Target, an Hpt protein from Desulfovibrionaceae (possibly one domain of it): MNNLEVINKEWLDSMASTKKEFLTKLFSVFLRDEPARVSKIRVALESESMDELKFLAHSLKGAAATMGADRVREACLNLEYSARDGDKKLSMKNLAQLEHEMKLVYDFMTEFVH

Starting design, a 66-residue minibinder: SLEDIKERIKDFAKYAIKALAYVVKKLAKEVGDSEGDKEDMEKEIESVIEFLKDAFKGYVKDLLSQ

In silico complex, binder last:
């Protein structure tokens, strides 16, 4: 179900009733800003700044929710929880998963806007 | 023209509100189904609003720069 859809189909169908210009702008903003947030997430984890890591993961979770990116949202939730628990080893695993899911979203959005 | 720019800004705002409504509805259902926490929902909605606000401000800036 959610594991097979990079962007939620129901979300896409709901937003498809709007102008493509709106989706293009939202995706462009995501593609512009969120790679930097992921980089900050990695730096925070490497610095063992677990409160900062939690805050950044939560922010990305909001962006993912906005975009119907349910798999990224789940990855962000998992990272947020491992950061809250101060578990660096689990956070490293969760960040790797998040980076993987973000790559899939970037590919989807890039194809959509171009 | 200025009229076209105003209409595009208005449309973007309307669609942003629709996106927010979708997220609010989804998160409220998760809390109602005991699959989510109310405090986490409120914080997540704040993050969604910030994302949409940034997108809106950028859109307006781009239109006025053309």
């Amino acid at each position: 179900m959610n594991n097979l859809e990079v962007i939620n189909k129901e979300w896409l169908d709901s937003m498809a009733s709007t102008k493509k210009e709106f989706l293009t702008k939202l995706f462009s903003v995501f593609l512009r800003d969120e790679p930097a947030r992921v980089s900050k997430i990695r730096v925070a984890l490497e610095s063992e700044s677990m409160d900062e890591l939690k805050f950044l993961a939560h922010s990305l979770k909001g962006a993912a929710a906005t975009m119907g990116a349910d798999r990224v949202r789940e990855a962000c939730l998992n990272l947020e929880y491992s950061a809250r628990d101060g578990d660096k080893k689990l956070s490293m695993k969760n960040l790797a998963q998040l980076e993987h899911e973000m790559k899939l979203v970037y590919d989807f959005m890039t194809e959509f806007v171009h | 023209s200025l009229e076209d720019i105003k209409e595009r800004i208005k449309d973007f705002a309307k669609y942003a509100i629709k996106a927010l409504a979708y997220v609010v509805k989804k998160l409220a259902k998760e809390v109602g189904d005991s699959e989510g926490d109310k405090e986490d929902m409120e914080k997540e909605i704040e993050s969604v609003i910030e994302f949409l606000k940034d997108a809106f401000k950028g859109y307006v800036k781009d239109l006025l720069s053309q």

The site is mostly helical. Its nonpolar part includes target Phe22, Val29, Phe30, Ala63 and Met67, and its charged residues include Lys19, Glu21, Lys25, Asp70 and Arg73. The binder lays two helices against this surface.

All structures and binding effects here come from a computer model, with nothing measured. Each candidate is made from and compared with the template, the best design so far.

## Candidate 1

Problem. Binder Glu44, on helix 2, lies against target Lys61 and forms a salt bridge with target Arg73. What does tyrosine in place of Glu44 do?

Solution. Predicted binding is weaker, and the template stays. The model cannot place this candidate reliably, but a neutral ring cannot form the salt bridge, which is the likely cost.

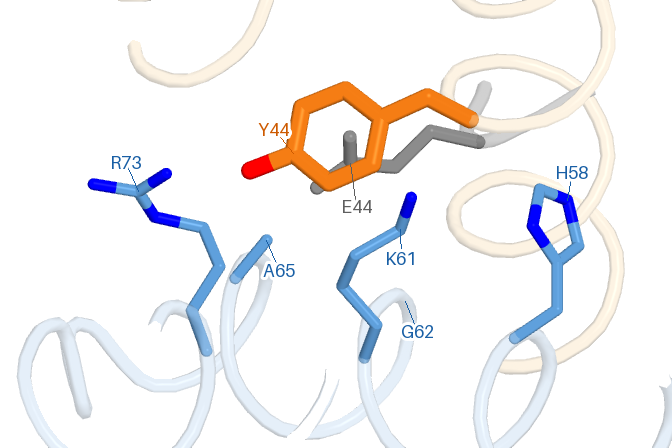
Tyrosine (orange) in place of binder Glu44 (gray), with target residues including Lys61 and Arg73 in blue. Throughout, dashed lines are the polar contacts of just the one model drawn; some don't hold up in repeat predictions, and the text doesn't count them.

## Candidate 2

Problem. Binder Tyr59, on helix 2, rests against target Glu21 and Lys25 and hydrogen-bonds to the glutamate. How does asparagine in place of Tyr59 fare?

Solution. It is inferior by the score and is dropped. Its contacts are uncertain, but asparagine is probably too short to match the ring's reach and surface.

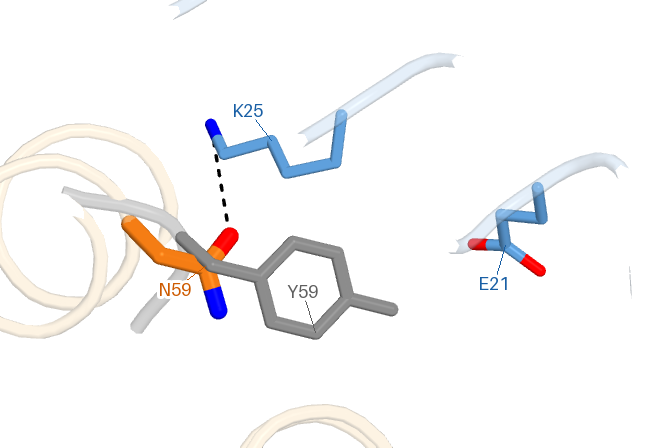
Asparagine in place of binder Tyr59, with target Glu21 and Lys25.

## Candidate 3

Problem. Binder Phe12, on helix 1, contacts target Phe22 and Lys25. What follows from aspartate in place of Phe12?

Solution. The substitution is predicted to destabilize the complex, so Phe12 stays. No dependable structure emerges. Aspartate could in principle pair with the lysine, but losing the aromatic contact seems to matter more.

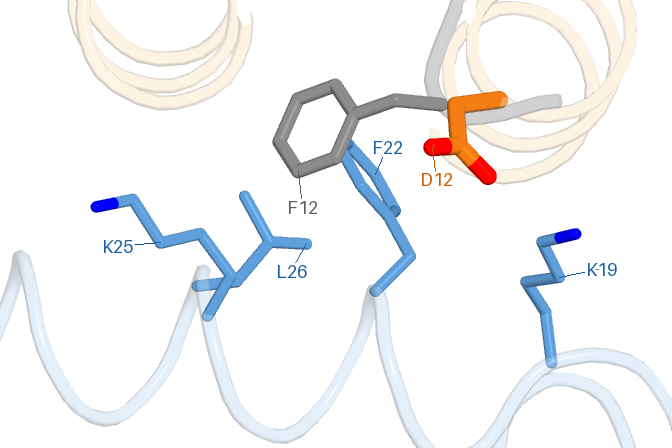
Aspartate in place of binder Phe12, with target Phe22, Lys25 and Leu26.

## Candidate 4

Problem. Binder Arg8, on helix 1, only grazes target Glu21. What is the effect of lysine in place of Arg8?

Solution. Predicted binding is about the same, and the template keeps arginine. Lysine offers the same charge and the same marginal contact, while a few contacts shift elsewhere to little net effect.

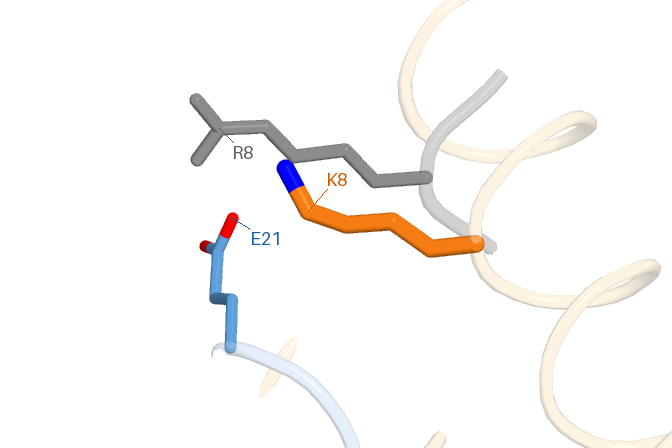
Lysine in place of binder Arg8, with target Glu21.

## Candidate 5

Problem. On helix 1, binder Ala16 brushes target Phe22, and binder Leu27 just reaches target Arg73. What happens with tyrosine in place of Ala16 and tryptophan in place of Leu27?

Solution. The modelled interaction gets weaker, and neither is kept. The new arrangement is uncertain; either large ring might crowd the interface.

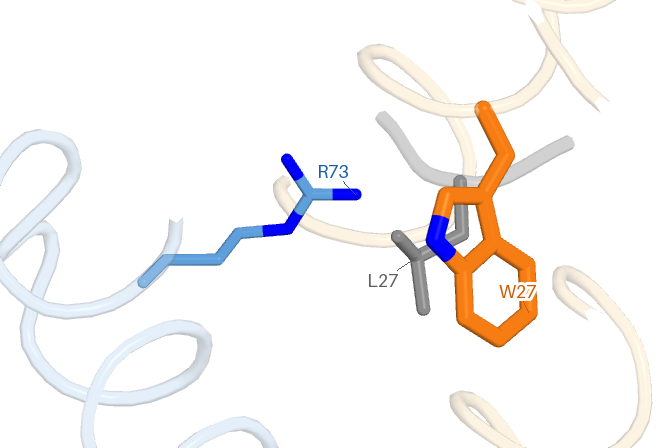
Tryptophan in place of binder Leu27, with target Arg73.

## Candidate 6

Problem. Binder Lys26, on helix 1, pairs with target Asp70 but sits near the like charge of target Arg73. Binder Tyr59 engages target Glu21 and Lys25. What comes of methionine in place of Lys26 and arginine in place of Tyr59?

Solution. Predicted binding is far weaker, so the template stands. The model settles on no clear placement. A salt bridge and an aromatic contact are removed together, and their costs cannot be separated.

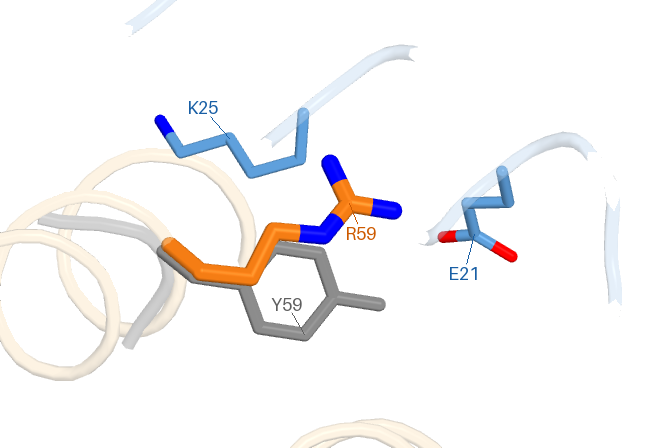
Arginine in place of binder Tyr59, overlaid on the template's pose, with target Glu21 and Lys25.

## Candidate 7

Problem. Binder Ser47, on helix 2, lightly contacts target His58, Ser59 and Gly62, while binder Tyr59 meets target Glu21 and Lys25. How does histidine in place of Ser47 combine with asparagine in place of Tyr59?

Solution. The pair is far inferior by the score and is discarded. Its contacts cannot be read reliably. Asn59 alone costs less, which suggests that histidine adds harm, perhaps through crowding.

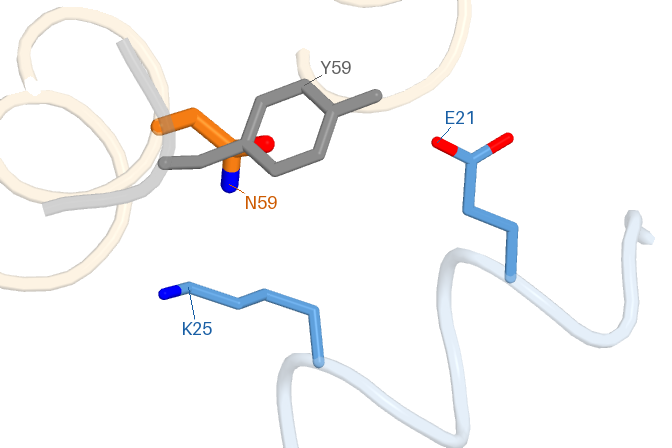
Asparagine in place of binder Tyr59, overlaid on the template's pose, with target Glu21 and Lys25.

## Candidate 8

Problem. The ring of binder Phe12 lies against target Phe22 and Lys25. What does isoleucine in place of Phe12 do?

Solution. It is predicted to impair binding and is not kept. The geometry is unresolved, but since both a charged and a nonpolar replacement fall short, the ring's size and flat shape probably matter.

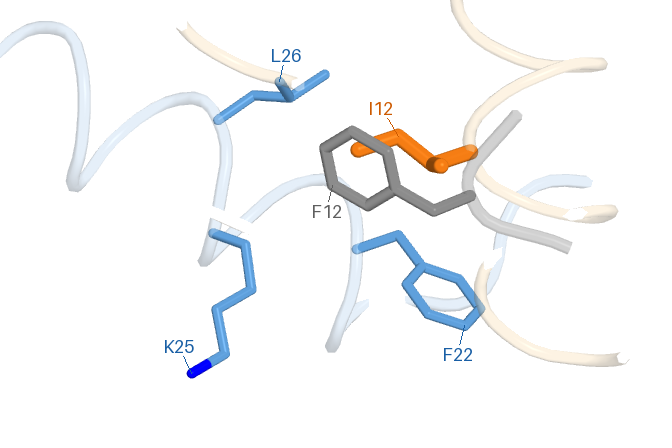
Isoleucine in place of binder Phe12, with target Phe22, Lys25 and Leu26.

## Candidate 9

Problem. Binder Glu42, on helix 2, makes no lasting contact with the target. What follows from alanine in place of Glu42?

Solution. Predicted binding is stronger, and this becomes the template. Alanine makes no lasting contact either, and binder Val48 loses touch with target Thr66, so the contacts do not explain the gain. Alanine's preference for helices may contribute.

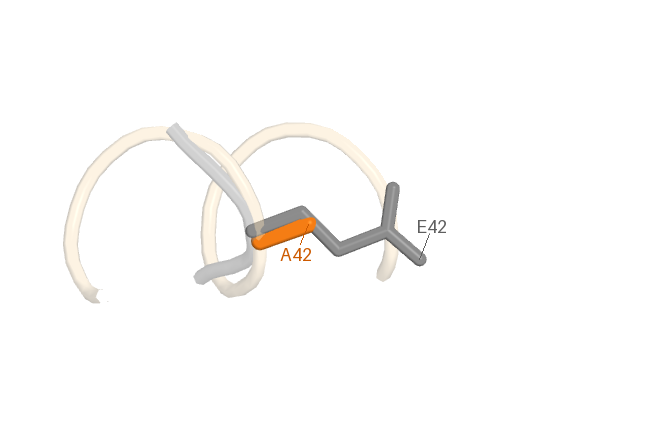
Alanine in place of binder Glu42, with no target residue near enough to show.

## Candidate 10

Problem. In this template, binder Ser47 hydrogen-bonds to target His58, and binder Val48 sits against target Gly62. What happens with glutamine in place of both Ser47 and Val48?

Solution. The modelled interaction gets much weaker, and both are dropped. No trustworthy structure results. Glycine lets a helix approach closely, so either longer side chain may lack room.

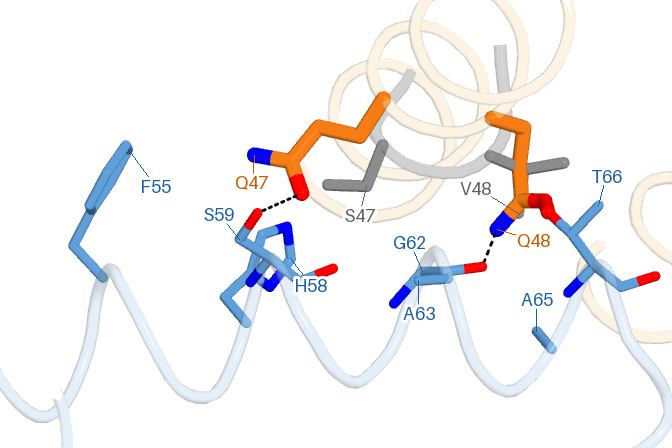
Glutamines in place of binder Ser47 and Val48, with target His58, Gly62 and Thr66.

## Candidate 11

Problem. Binder Val48 covers target Gly62. How does asparagine in place of Val48 fare?

Solution. It is predicted to destabilize the complex greatly, so valine stays. The new contacts are unknown. As may be true of glutamine here, a polar amide is probably buried without partners to replace the water it sheds.

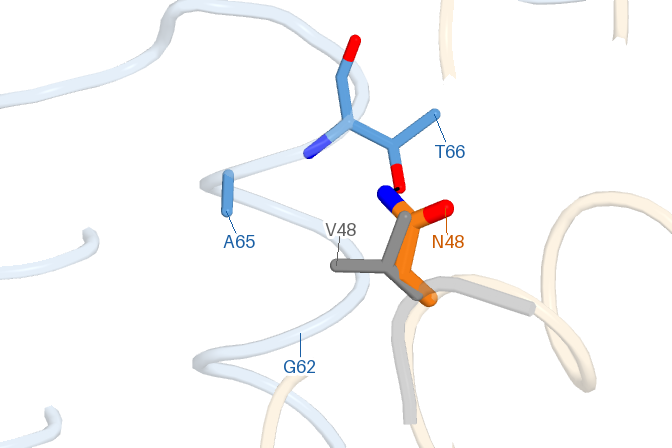
Asparagine in place of binder Val48, with target Gly62, Ala65 and Thr66.

## Candidate 12

Problem. Binder Tyr15, on helix 1, leans on target Thr18, Lys19 and Phe22. What is the effect of aspartate in place of Tyr15?

Solution. This candidate is far superior by the score and becomes the template. Asp15 still touches target Thr18 and Phe22 and hydrogen-bonds to the backbone of target Lys19, in a loop. Binder Ala19 now reaches target Phe22. A short hydrogen-bond acceptor probably suits the loop and lets the helix settle closer.

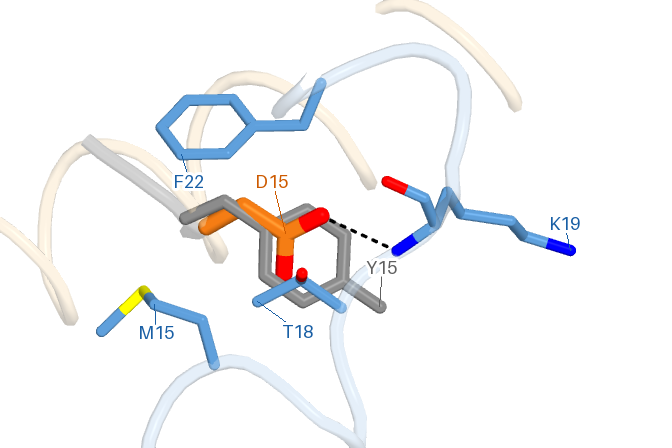
Aspartate in place of binder Tyr15, with target Thr18, Lys19 and Phe22.

## Candidate 13

Problem. Binder Asp15 holds the backbone of target Lys19, while binder Glu44 touches target Lys61 and pairs with target Arg73. What comes of leucine in place of Asp15 and arginine in place of Glu44?

Solution. Predicted binding is much weaker, and both acids are retained. The placement is doubtful, and either change could be responsible: leucine's side chain cannot hydrogen-bond, and arginine brings positive charge to a positive patch.

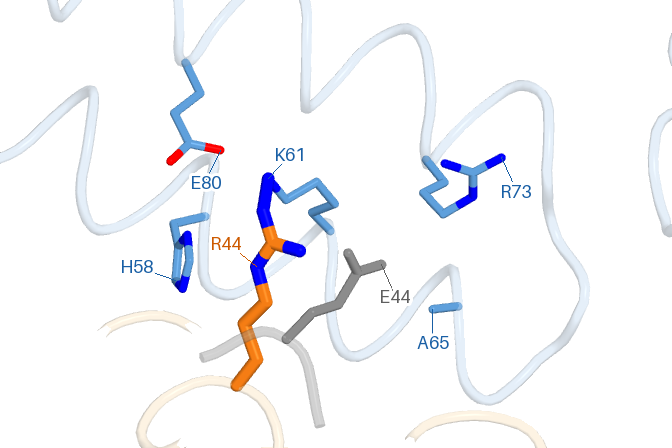
Arginine in place of binder Glu44, with target Lys61, Arg73 and Glu80.

## Candidate 14

Problem. Binder Ala16 now rests on target Phe22, and binder Leu52, on helix 2, contacts target Leu26 and Thr66. What happens with methionine in place of Ala16 and asparagine in place of Leu52?

Solution. The pair is predicted to impair binding severely and is set aside. Met16 still meets target Phe22, Asn52 trades nonpolar contacts for a hydrogen bond to target Thr66, and binder Asp54 loses its salt bridge to target Arg32. Lost packing is a plausible cause, though neither substitution is tested alone.

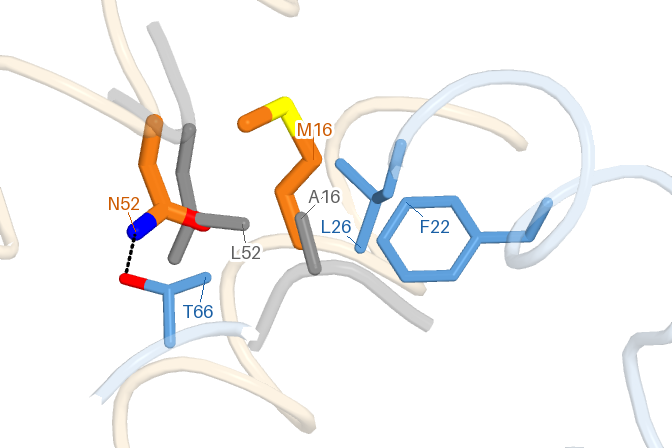
Methionine in place of binder Ala16 and asparagine in place of Leu52, with target Phe22, Leu26 and Thr66.

## Candidate 15

Problem. On helix 2, binder Asp54 pairs with target Arg32 but lies near the like charge of target Asp33. Binder Gly58 hardly reaches target Lys25. What follows from asparagine in place of Asp54 and aspartate in place of Gly58?

Solution. The modelled interaction gets stronger, and both enter the template. Asn54 hydrogen-bonds to target Asp33, while Asp58 touches target Val29 and forms salt bridges with target Lys25 and Arg32. Together they appear to relieve a repulsion and position the negative charge better, though their shares are unknown.

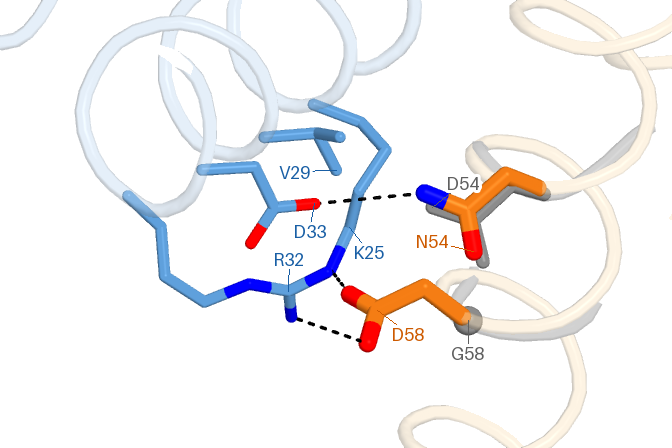
Asparagine in place of binder Asp54 and aspartate in place of Gly58, with target Lys25, Val29, Arg32 and Asp33.

## Candidate 16

Problem. Binder Ile45, on helix 2, has no consistent target partner. What does valine in place of Ile45 do?

Solution. Predicted binding is essentially unchanged, and isoleucine stays. Binder Val23 gains contact with target Ala65, but Val45 also lacks a steady partner, which may be why trimming it matters little.

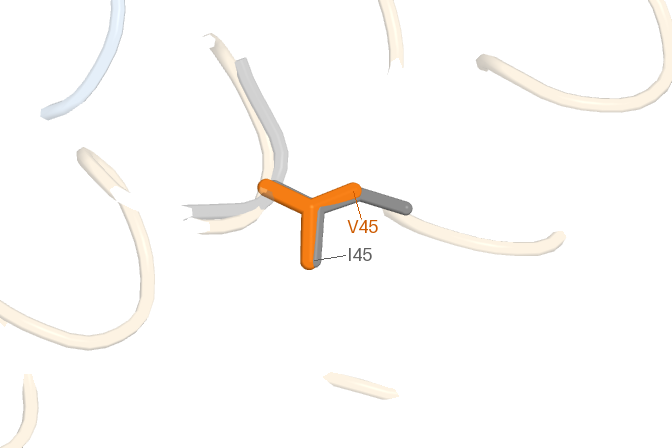
Valine in place of binder Ile45, with no target residue near enough to show.

## Candidate 17

Problem. Binder Glu44 lies along target Lys61 and Arg73, forming a salt bridge with the latter. How does tryptophan in place of Glu44 fare?

Solution. By the score it is far inferior, so glutamate stays. Tryptophan touches both residues but forms no salt bridge, and binder Ser47 loses its hydrogen bond to the backbone of target His58. As with tyrosine, bulk apparently cannot replace the negative charge.

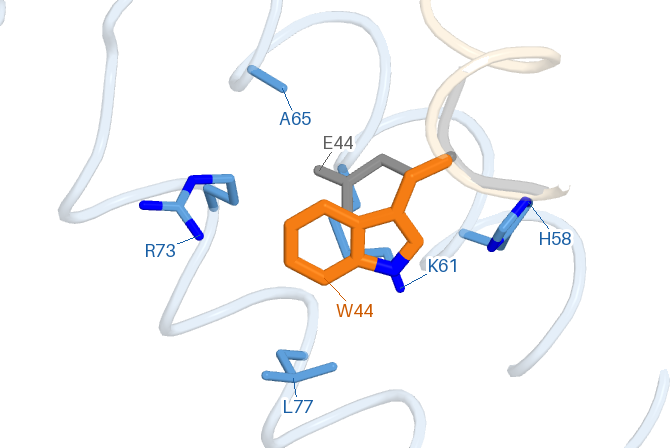
Tryptophan in place of binder Glu44, with target His58, Lys61 and Arg73.

## What the predictions favor

The overall best is candidate 15, whose predicted binding is far stronger than the starting design's. It carries the new residues Asp15, Ala42, Asn54 and Asp58.

Final sequence: SLEDIKERIKDFAKDAIKALAYVVKKLAKEVGDSEGDKEDMAKEIESVIEFLKNAFKDYVKDLLSQ

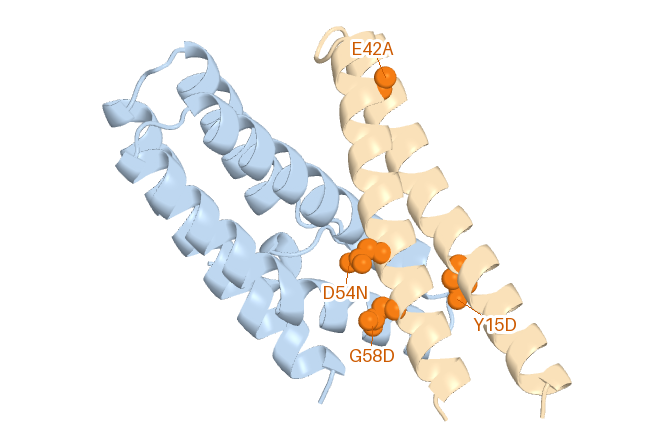
The final complex, with the target pale blue, the binder pale orange and side chains that differ from the start as orange spheres.

The predictions favor a nonpolar center, with an aromatic ring at binder position 12 against target Phe22 and a compact nonpolar side chain at 48 over target Gly62. Binder Tyr59 adds both packing and a hydrogen bond at target Glu21. Binder Leu52 probably contributes, though it is changed only in a pair. Binder Phe51 spans target Val29, Phe30, Ala63, Thr66 and Met67 but is never varied.

Around this center, the predictions favor well-placed acids on the binder: Asp15 at the backbone of target Lys19, Glu44 beside target Arg73, and Asp58 between target Lys25 and Arg32, accompanied by neutral binder Asn54 facing target Asp33. Alanine is preferred to glutamate at binder position 42, for reasons the contacts do not reveal.

They argue against removing the binder's rings at 12 and 59, putting an amide at 48, or giving up the acid at 44. More tentatively, since the evidence comes from paired substitutions, they disfavor enlarging the binder's small Ala16 and Ser47.